Scientist: The binder covers a stretch of β-strands and neighbouring loops on a lipocalin-like domain-containing protein from Bacteroidia, a surface mixing aromatic, small and acidic residues.

The target is: MKSLTGRWTFNEDFGFGKDEGFAEFTQIGEALTGVVVYTERIDDETPFRVQQDVEGSFDGVTFKVTGTKVELLDVEKEFEYHLDTWEGILNANNQIVGHSYDDHDCFGVFVMEPIES

The starting antibody Fv, numbered sequentially along each chain, is: VH: QVHLEESGGGLVKPGGSLRLSCVASGFTFSDYDMSWIRQAPGKGLEWLSYIHKIFDFTSNADSMKGRFTISRDNARSSLYLQVHSLRVEDTAVYYCARYYWNYERIVLIIGHWGQGTLVTVSS VL: QSALTQPPSASGTPGQRVTISCSGSSSNSGRSGVHWYQQLPGTAPKLLIYSYNNRASGVPDRFSGSRSGTSASLAISGLRSEDEADYYCAALEVSAFAWVFGTGTKVTVL

Computed backbone of the complex, before any changes:
Amino acid sequence: MKSLTGRWTFNEDFGFGKDEGFAEFTQIGEALTGVVVYTERIDDETPFRVQQDVEGSFDGVTFKVTGTKVELLDVEKEFEYHLDTWEGILNANNQIVGHSYDDHDCFGVFVMEPIES
Amino acid sequence: QVHLEESGGGLVKPGGSLRLSCVASGFTFSDYDMSWIRQAPGKGLEWLSYIHKIFDFTSNADSMKGRFTISRDNARSSLYLQVHSLRVEDTAVYYCARYYWNYERIVLIIGHWGQGTLVTVSS
Amino acid sequence: QSALTQPPSASGTPGQRVTISCSGSSSNSGRSGVHWYQQLPGTAPKLLIYSYNNRASGVPDRFSGSRSGTSASLAISGLRSEDEADYYCAALEVSAFAWVFGTGTKVTVL
């Protein structure tokens, strides 16, 4: 079973904007913990940074992590940012690819690629 | 003018395979997510699959699993559906459809449809 | 995935108002909403209404949509013979990233 422990690029497309950054995971058995850190760019708005702490699982094929804590960085005013679930697979090209959603019907499509270990 | 032209349908025996194609014109194909949807004669619409514009992400209806594979070639402005192990119940018109994002409602919508290609599975 | 349930048929005479319901479960109650498609005989479906009550470009204002709880409705006022078609609702089930179409309603103009 491939371990996802390490650092990954992160790119997400949610239609009206994009996220770009990295993820960092620690895998013990099938359990995952880690962080997803990204700059969010929405057309014609000032970009801001987001850090979500995450926990979830990977069984060798299926990947799922859910945000447990969110922190907004480089923002002038604080606002509510909803925790995401990222759900997908490890594909044949060594990419984690899938879709994301929150409890307010926001969703996106993402890809993560390994950063040299 | 947005145009989607499906092809590759026809008569095939049960257990056979086909590759359906959809050639896009009038827009930048690589900017849009795509789907296949089918409609059996006299029946309703059934969504089959979705493919993202760039990332290697697909979502597939349970009815497709193991037999149908969606793919795209952005350089050729083309969407494909590889269908295997065809059954009589796969007889349908197969539509290619383009998504768009609606900015005001912040939603993804199945927008433009092609005219479809007929697959007939019969012994 | 939950099916979206529609009446199998509806009818009216020219000038009347026809209403079609679309009912389903929790996944079609969010921001994405319920969309409506018209399929004229022998043609591909065409988007009429998106997100419950927004008309697509070029759609006459005699077509309207609404929401009530977990149900959506399409109304056709001033019914015309060219409205004789099949009508489908649709929604995206966001957590599964899967589309669901309604069972379809044939509208007949008498």

Colleague: All the structures here are computed, as is every verdict on whether binding strengthens, weakens or holds. Nothing is measured.

Scientist: The first candidate combines heavy-chain F57T and light-chain F97W. Heavy-chain F57 rests on target G98, H99 and V109, and light-chain F97 on target H99, F107 and V109. What happens?

Colleague: It ranks far lower than the start, with no reliable pose. Threonine may cover too little or tryptophan take too much room, but their effects can't be separated.

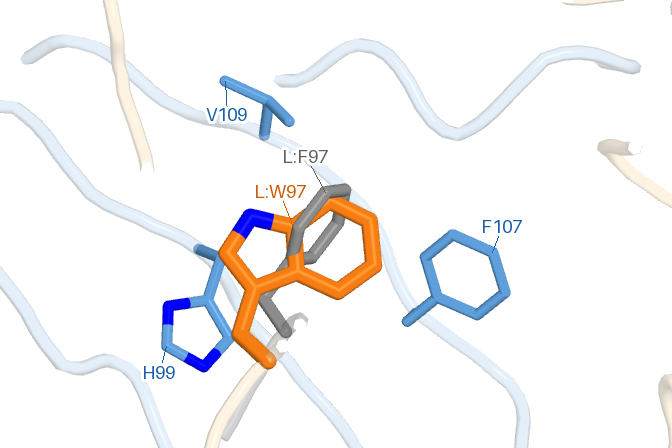
Light-chain F97W overlaid near target H99, F107 and V109, with the old side chain gray, the new one orange and target residues blue. In every panel, a dashed line is a polar contact in that particular model; the discussion ignores those that don't recur across predictions.

Scientist: What about light-chain F97I alone, replacing that same ring?

Colleague: That is a large predicted loss, again without a trustworthy pose. Being hydrophobic seems insufficient here; the flat shape of phenylalanine probably matters.

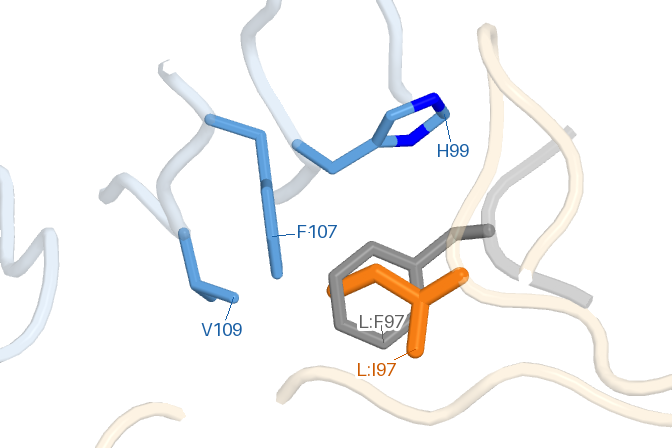
Light-chain F97I with target H99, F107 and V109.

Scientist: Suppose heavy-chain F57Y comes with heavy-chain L108Y, where the leucine lies against target F107?

Colleague: The pair ranks lower. Both tyrosines keep the old contacts, Y57 adds a hydrogen bond to target H99, and heavy-chain W101 reaches target F16. Extra bulk or a buried hydroxyl might outweigh those additions, at either position.

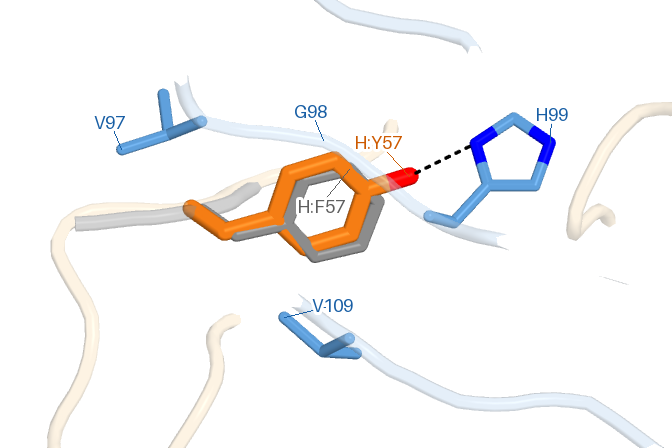
Heavy-chain F57Y with target V97, G98, H99 and V109.

Scientist: Heavy-chain I106, in CDR-H3, touches target F16. How does I106N fare?

Colleague: It is expected to enhance affinity and becomes the best design so far. Asparagine still touches target F16, so the contacts don't explain the gain. A polar group may simply suit this spot.

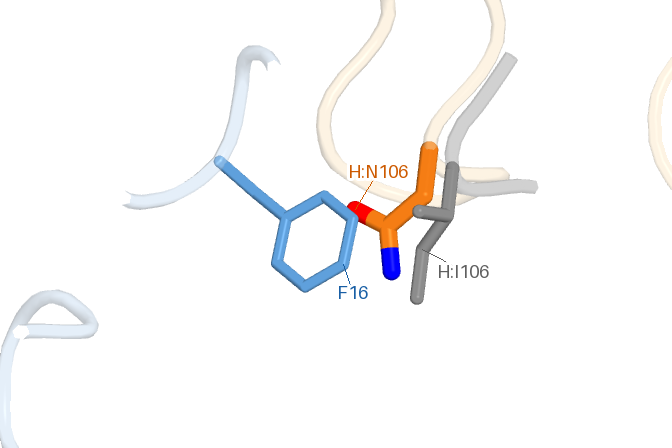
Heavy-chain I106N with target F16.

Scientist: On top of that come heavy-chain Y103K and light-chain L92I. The tyrosine meets target F16, and the leucine target F107.

Colleague: Together they rank higher, and both are kept. K103 has no lasting target contact, I92 stays on target F107, and light-chain V94 now reaches target D105. Lysine may suit this acidic target, though neither substitution can be credited alone.

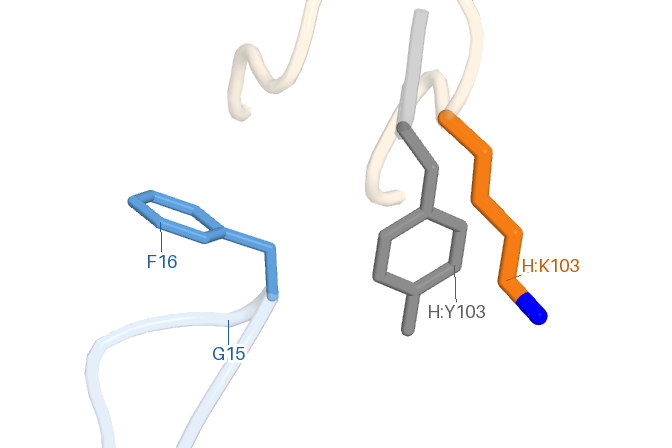
Heavy-chain Y103K with target G15 and F16.

Scientist: And light-chain G33S, where the glycine makes no regular contact with the target?

Colleague: The ranking is essentially unchanged, so it isn't adopted. Serine makes no contact either. Light-chain R31 loses its packing and backbone hydrogen bond with target D105, apparently at little cost.

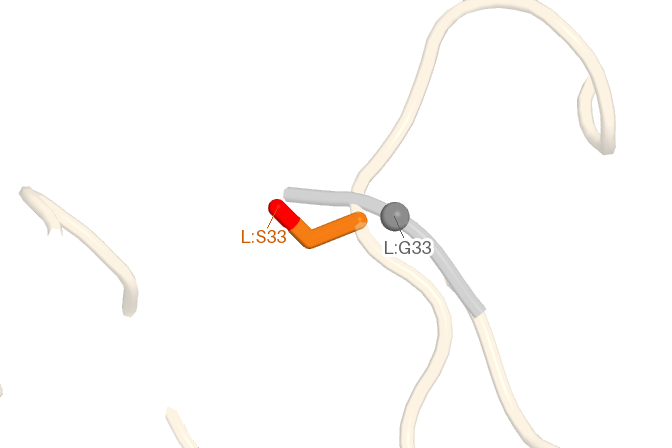
Light-chain G33S, with no target residue close enough to draw.

Scientist: Heavy-chain N102 also lacks a consistent target contact. What does N102I do?

Colleague: It is predicted to improve binding, giving a new best design so far. Isoleucine stays off the target, but heavy-chain N106 now hydrogen-bonds to the backbones of target F14 and F107 and packs against F107. The branched side chain may shape CDR-H3 so that this amide is well placed.

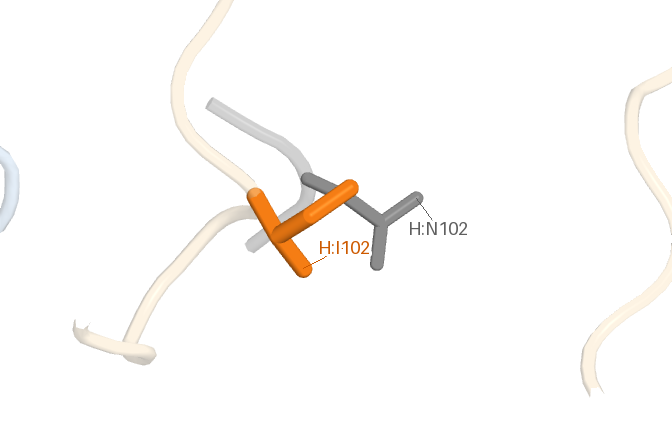
Heavy-chain N102I, with no target residue close enough to draw.

Scientist: Light-chain G30 just grazes target D105. How about G30M?

Colleague: Predicted binding stays about level, and the glycine is retained. Methionine finds no stable contact. Light-chain R31 gains a salt bridge to target D105 but leaves target C106, perhaps an even trade.

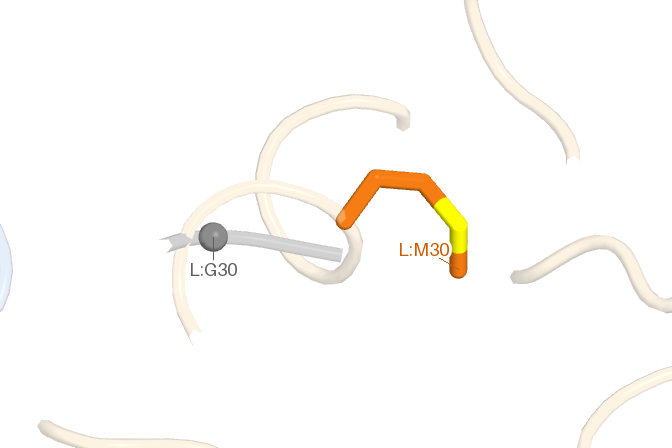
Light-chain G30M in overlay, with no target residue close enough to draw.

Scientist: Heavy-chain Y50 only brushes target V109. What comes of Y50R?

Colleague: It is far inferior by the score. Arginine still brushes target V109, and new contacts include a salt bridge from heavy-chain K103 to target D43. However, heavy-chain N106 loses both backbone hydrogen bonds and its packing on target F107. The tyrosine may support the surrounding loops.

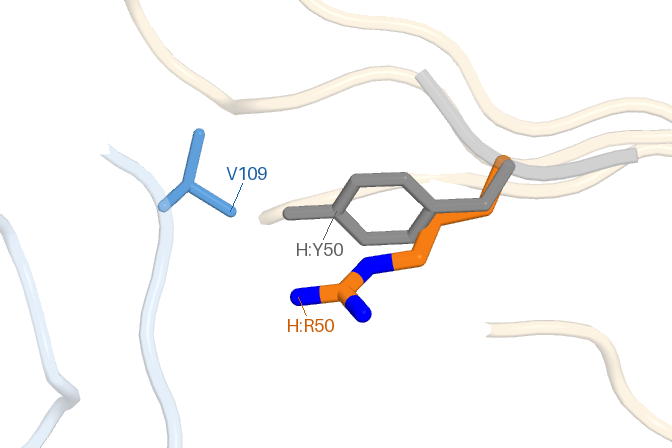
Heavy-chain Y50R with target V109.

Scientist: What if heavy-chain F57, on target G98, H99 and V109, is changed with F57P?

Colleague: That is expected to reduce affinity sharply. The binder shifts, proline lands on target V111, and heavy-chain H52 and F55 both lose target V109. Proline probably can't cover the strands as an aromatic ring does, and may bend CDR-H2.

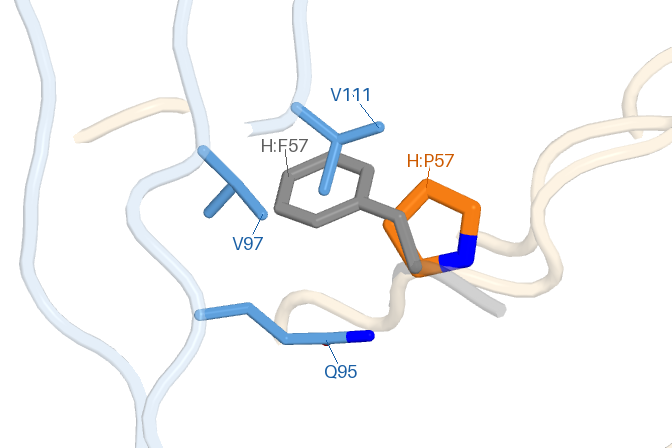
Heavy-chain F57P in overlay with target Q95, V97 and V111.

Scientist: Now take heavy-chain Y50I with light-chain A96Y. The old residues lightly touch target V109 and H99, respectively.

Colleague: This candidate ranks much lower, and the pose moves. I50 has no steady contact, while Y96 makes a backbone hydrogen bond to target H99. Heavy-chain H52 loses its hydrogen bond to target D13, and heavy-chain F55 leaves target E12 and V109. Lost support, added bulk or both could be responsible.

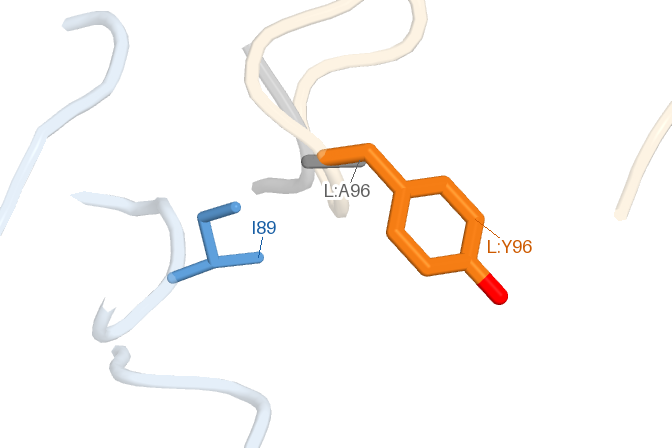
Light-chain A96Y in overlay with target I89.

Scientist: And heavy-chain F57R, in place of the ring over target G98, H99 and V109?

Colleague: It is predicted to impair binding severely, and no dependable pose emerges. Target G98 has no side chain, so it likely leaves a flat patch that suits a ring better than a flexible, charged group.

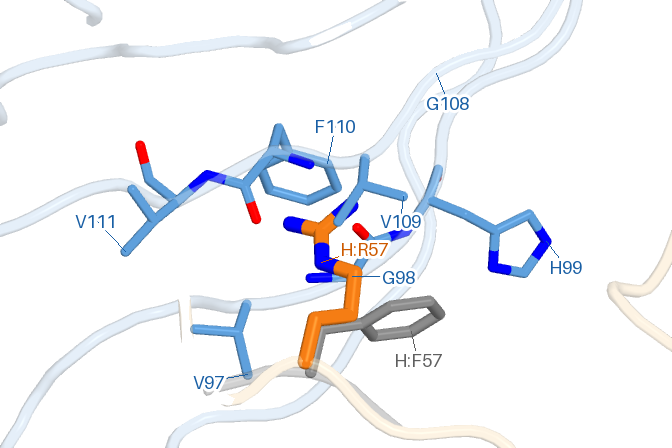
Heavy-chain F57R overlaid near target V97, G98, H99 and V109.

Scientist: How about heavy-chain Y50N with heavy-chain L108I? The tyrosine skims target V109, and the leucine sits on target F107.

Colleague: They give a large predicted loss. N50 is off the target, I108 keeps target F107, and heavy-chain N106 again loses its backbone hydrogen bonds. The resemblance to Y50R casts suspicion on removing the tyrosine, though L108I may contribute.

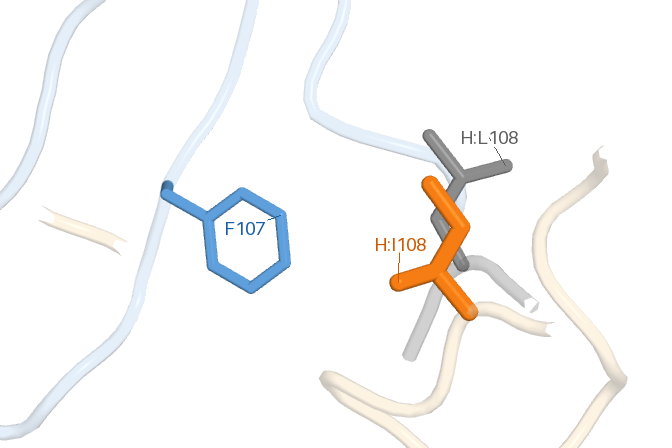
Heavy-chain L108I with target F107.

Scientist: Heavy-chain W101 lies across target F14, G15 and F107. What happens with W101Y?

Colleague: It ranks lower. Tyrosine touches target G15 and F16 and hydrogen-bonds to the F16 backbone, but gives up F14 and F107. Heavy-chain N106 loses its backbone hydrogen bonds too. The larger indole seems better at spanning the target's loop and strand.

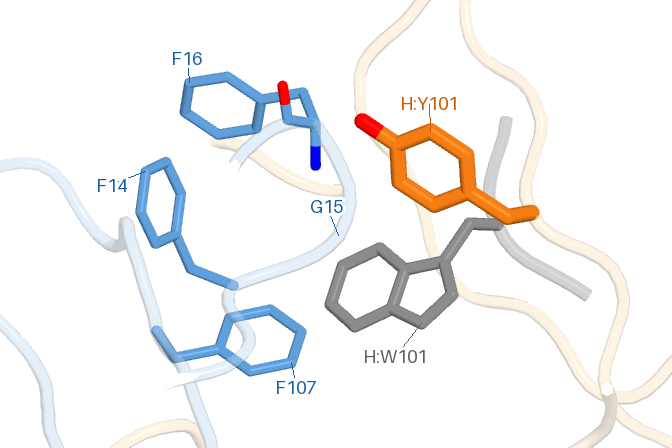
Heavy-chain W101Y with target F14, G15, F16 and F107.

Scientist: What about light-chain G30S, at the glycine grazing target D105?

Colleague: It ranks about the same and isn't carried forward. Serine also only grazes that aspartate, probably too little to matter.

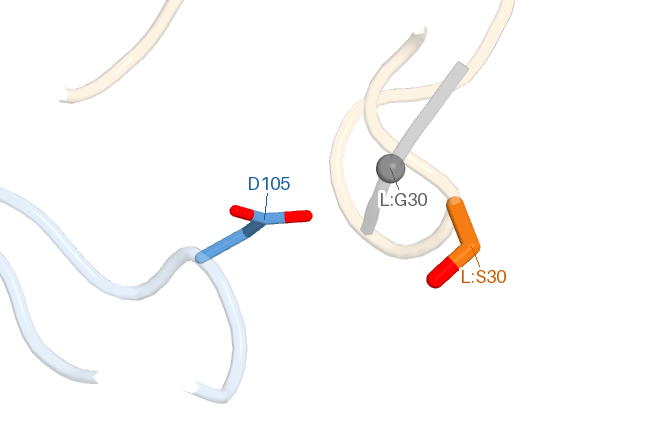
Light-chain G30S with target D105.

Scientist: And light-chain G30N, at that same light contact?

Colleague: No real change is predicted, so glycine stays. Asparagine does pack against target D105, but this position seems too peripheral for that to help.

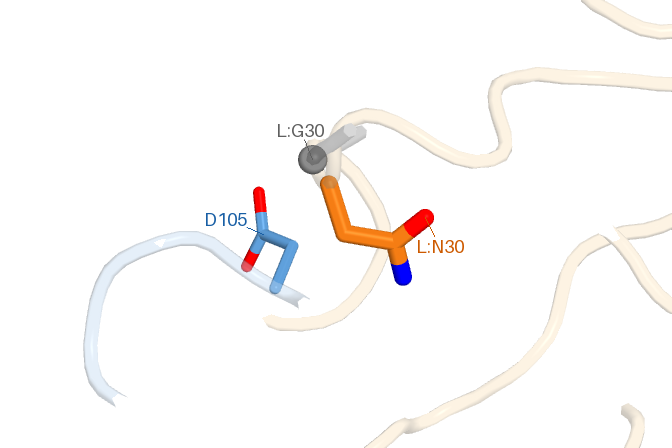
Light-chain G30N with target D105.

Scientist: Which design comes out best overall?

Colleague: The one with heavy-chain N102I, Y103K and I106N plus light-chain L92I. It ranks far higher than the start, with a confidently predicted interface.

Its sequences are: VH: QVHLEESGGGLVKPGGSLRLSCVASGFTFSDYDMSWIRQAPGKGLEWLSYIHKIFDFTSNADSMKGRFTISRDNARSSLYLQVHSLRVEDTAVYYCARYYWIKERNVLIIGHWGQGTLVTVSS VL: QSALTQPPSASGTPGQRVTISCSGSSSNSGRSGVHWYQQLPGTAPKLLIYSYNNRASGVPDRFSGSRSGTSASLAISGLRSEDEADYYCAAIEVSAFAWVFGTGTKVTVL

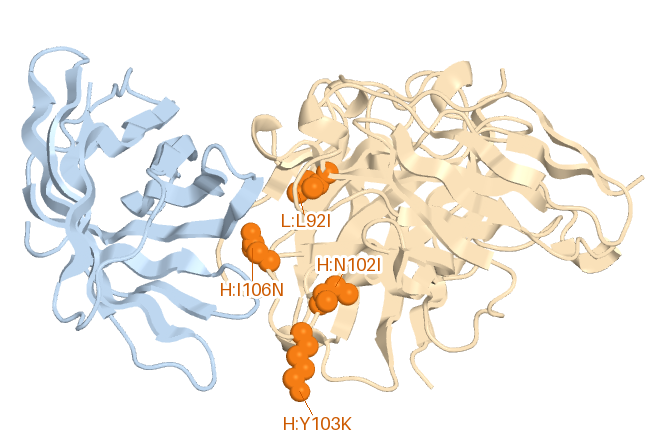
The final complex, with the target pale blue, the binder pale orange and side chains that differ from the start as orange spheres.

Scientist: So what does this target want from a binder?

Colleague: The predictions favor aromatic rings over its strands and adjoining loop: phenylalanine at heavy-chain 57 and light-chain 97 around target H99 and V109, and tryptophan at heavy-chain 101 across target F14, G15 and F107. Heavy-chain L108 and light-chain I92 add aliphatic packing on target F107. Heavy-chain F55 covers target V109 to V111, and heavy-chain H52 and K53 pair with target D13, though those three go untested.

They also favor asparagine at heavy-chain 106, bonding to the target's backbone, with isoleucine at heavy-chain 102 apparently positioning it. Light-chain 30 tolerates several side chains without benefit. Avoid giving up the rings at heavy-chain 57 and light-chain 97, shrinking heavy-chain W101, or replacing heavy-chain Y50, which appears to matter despite hardly touching the target.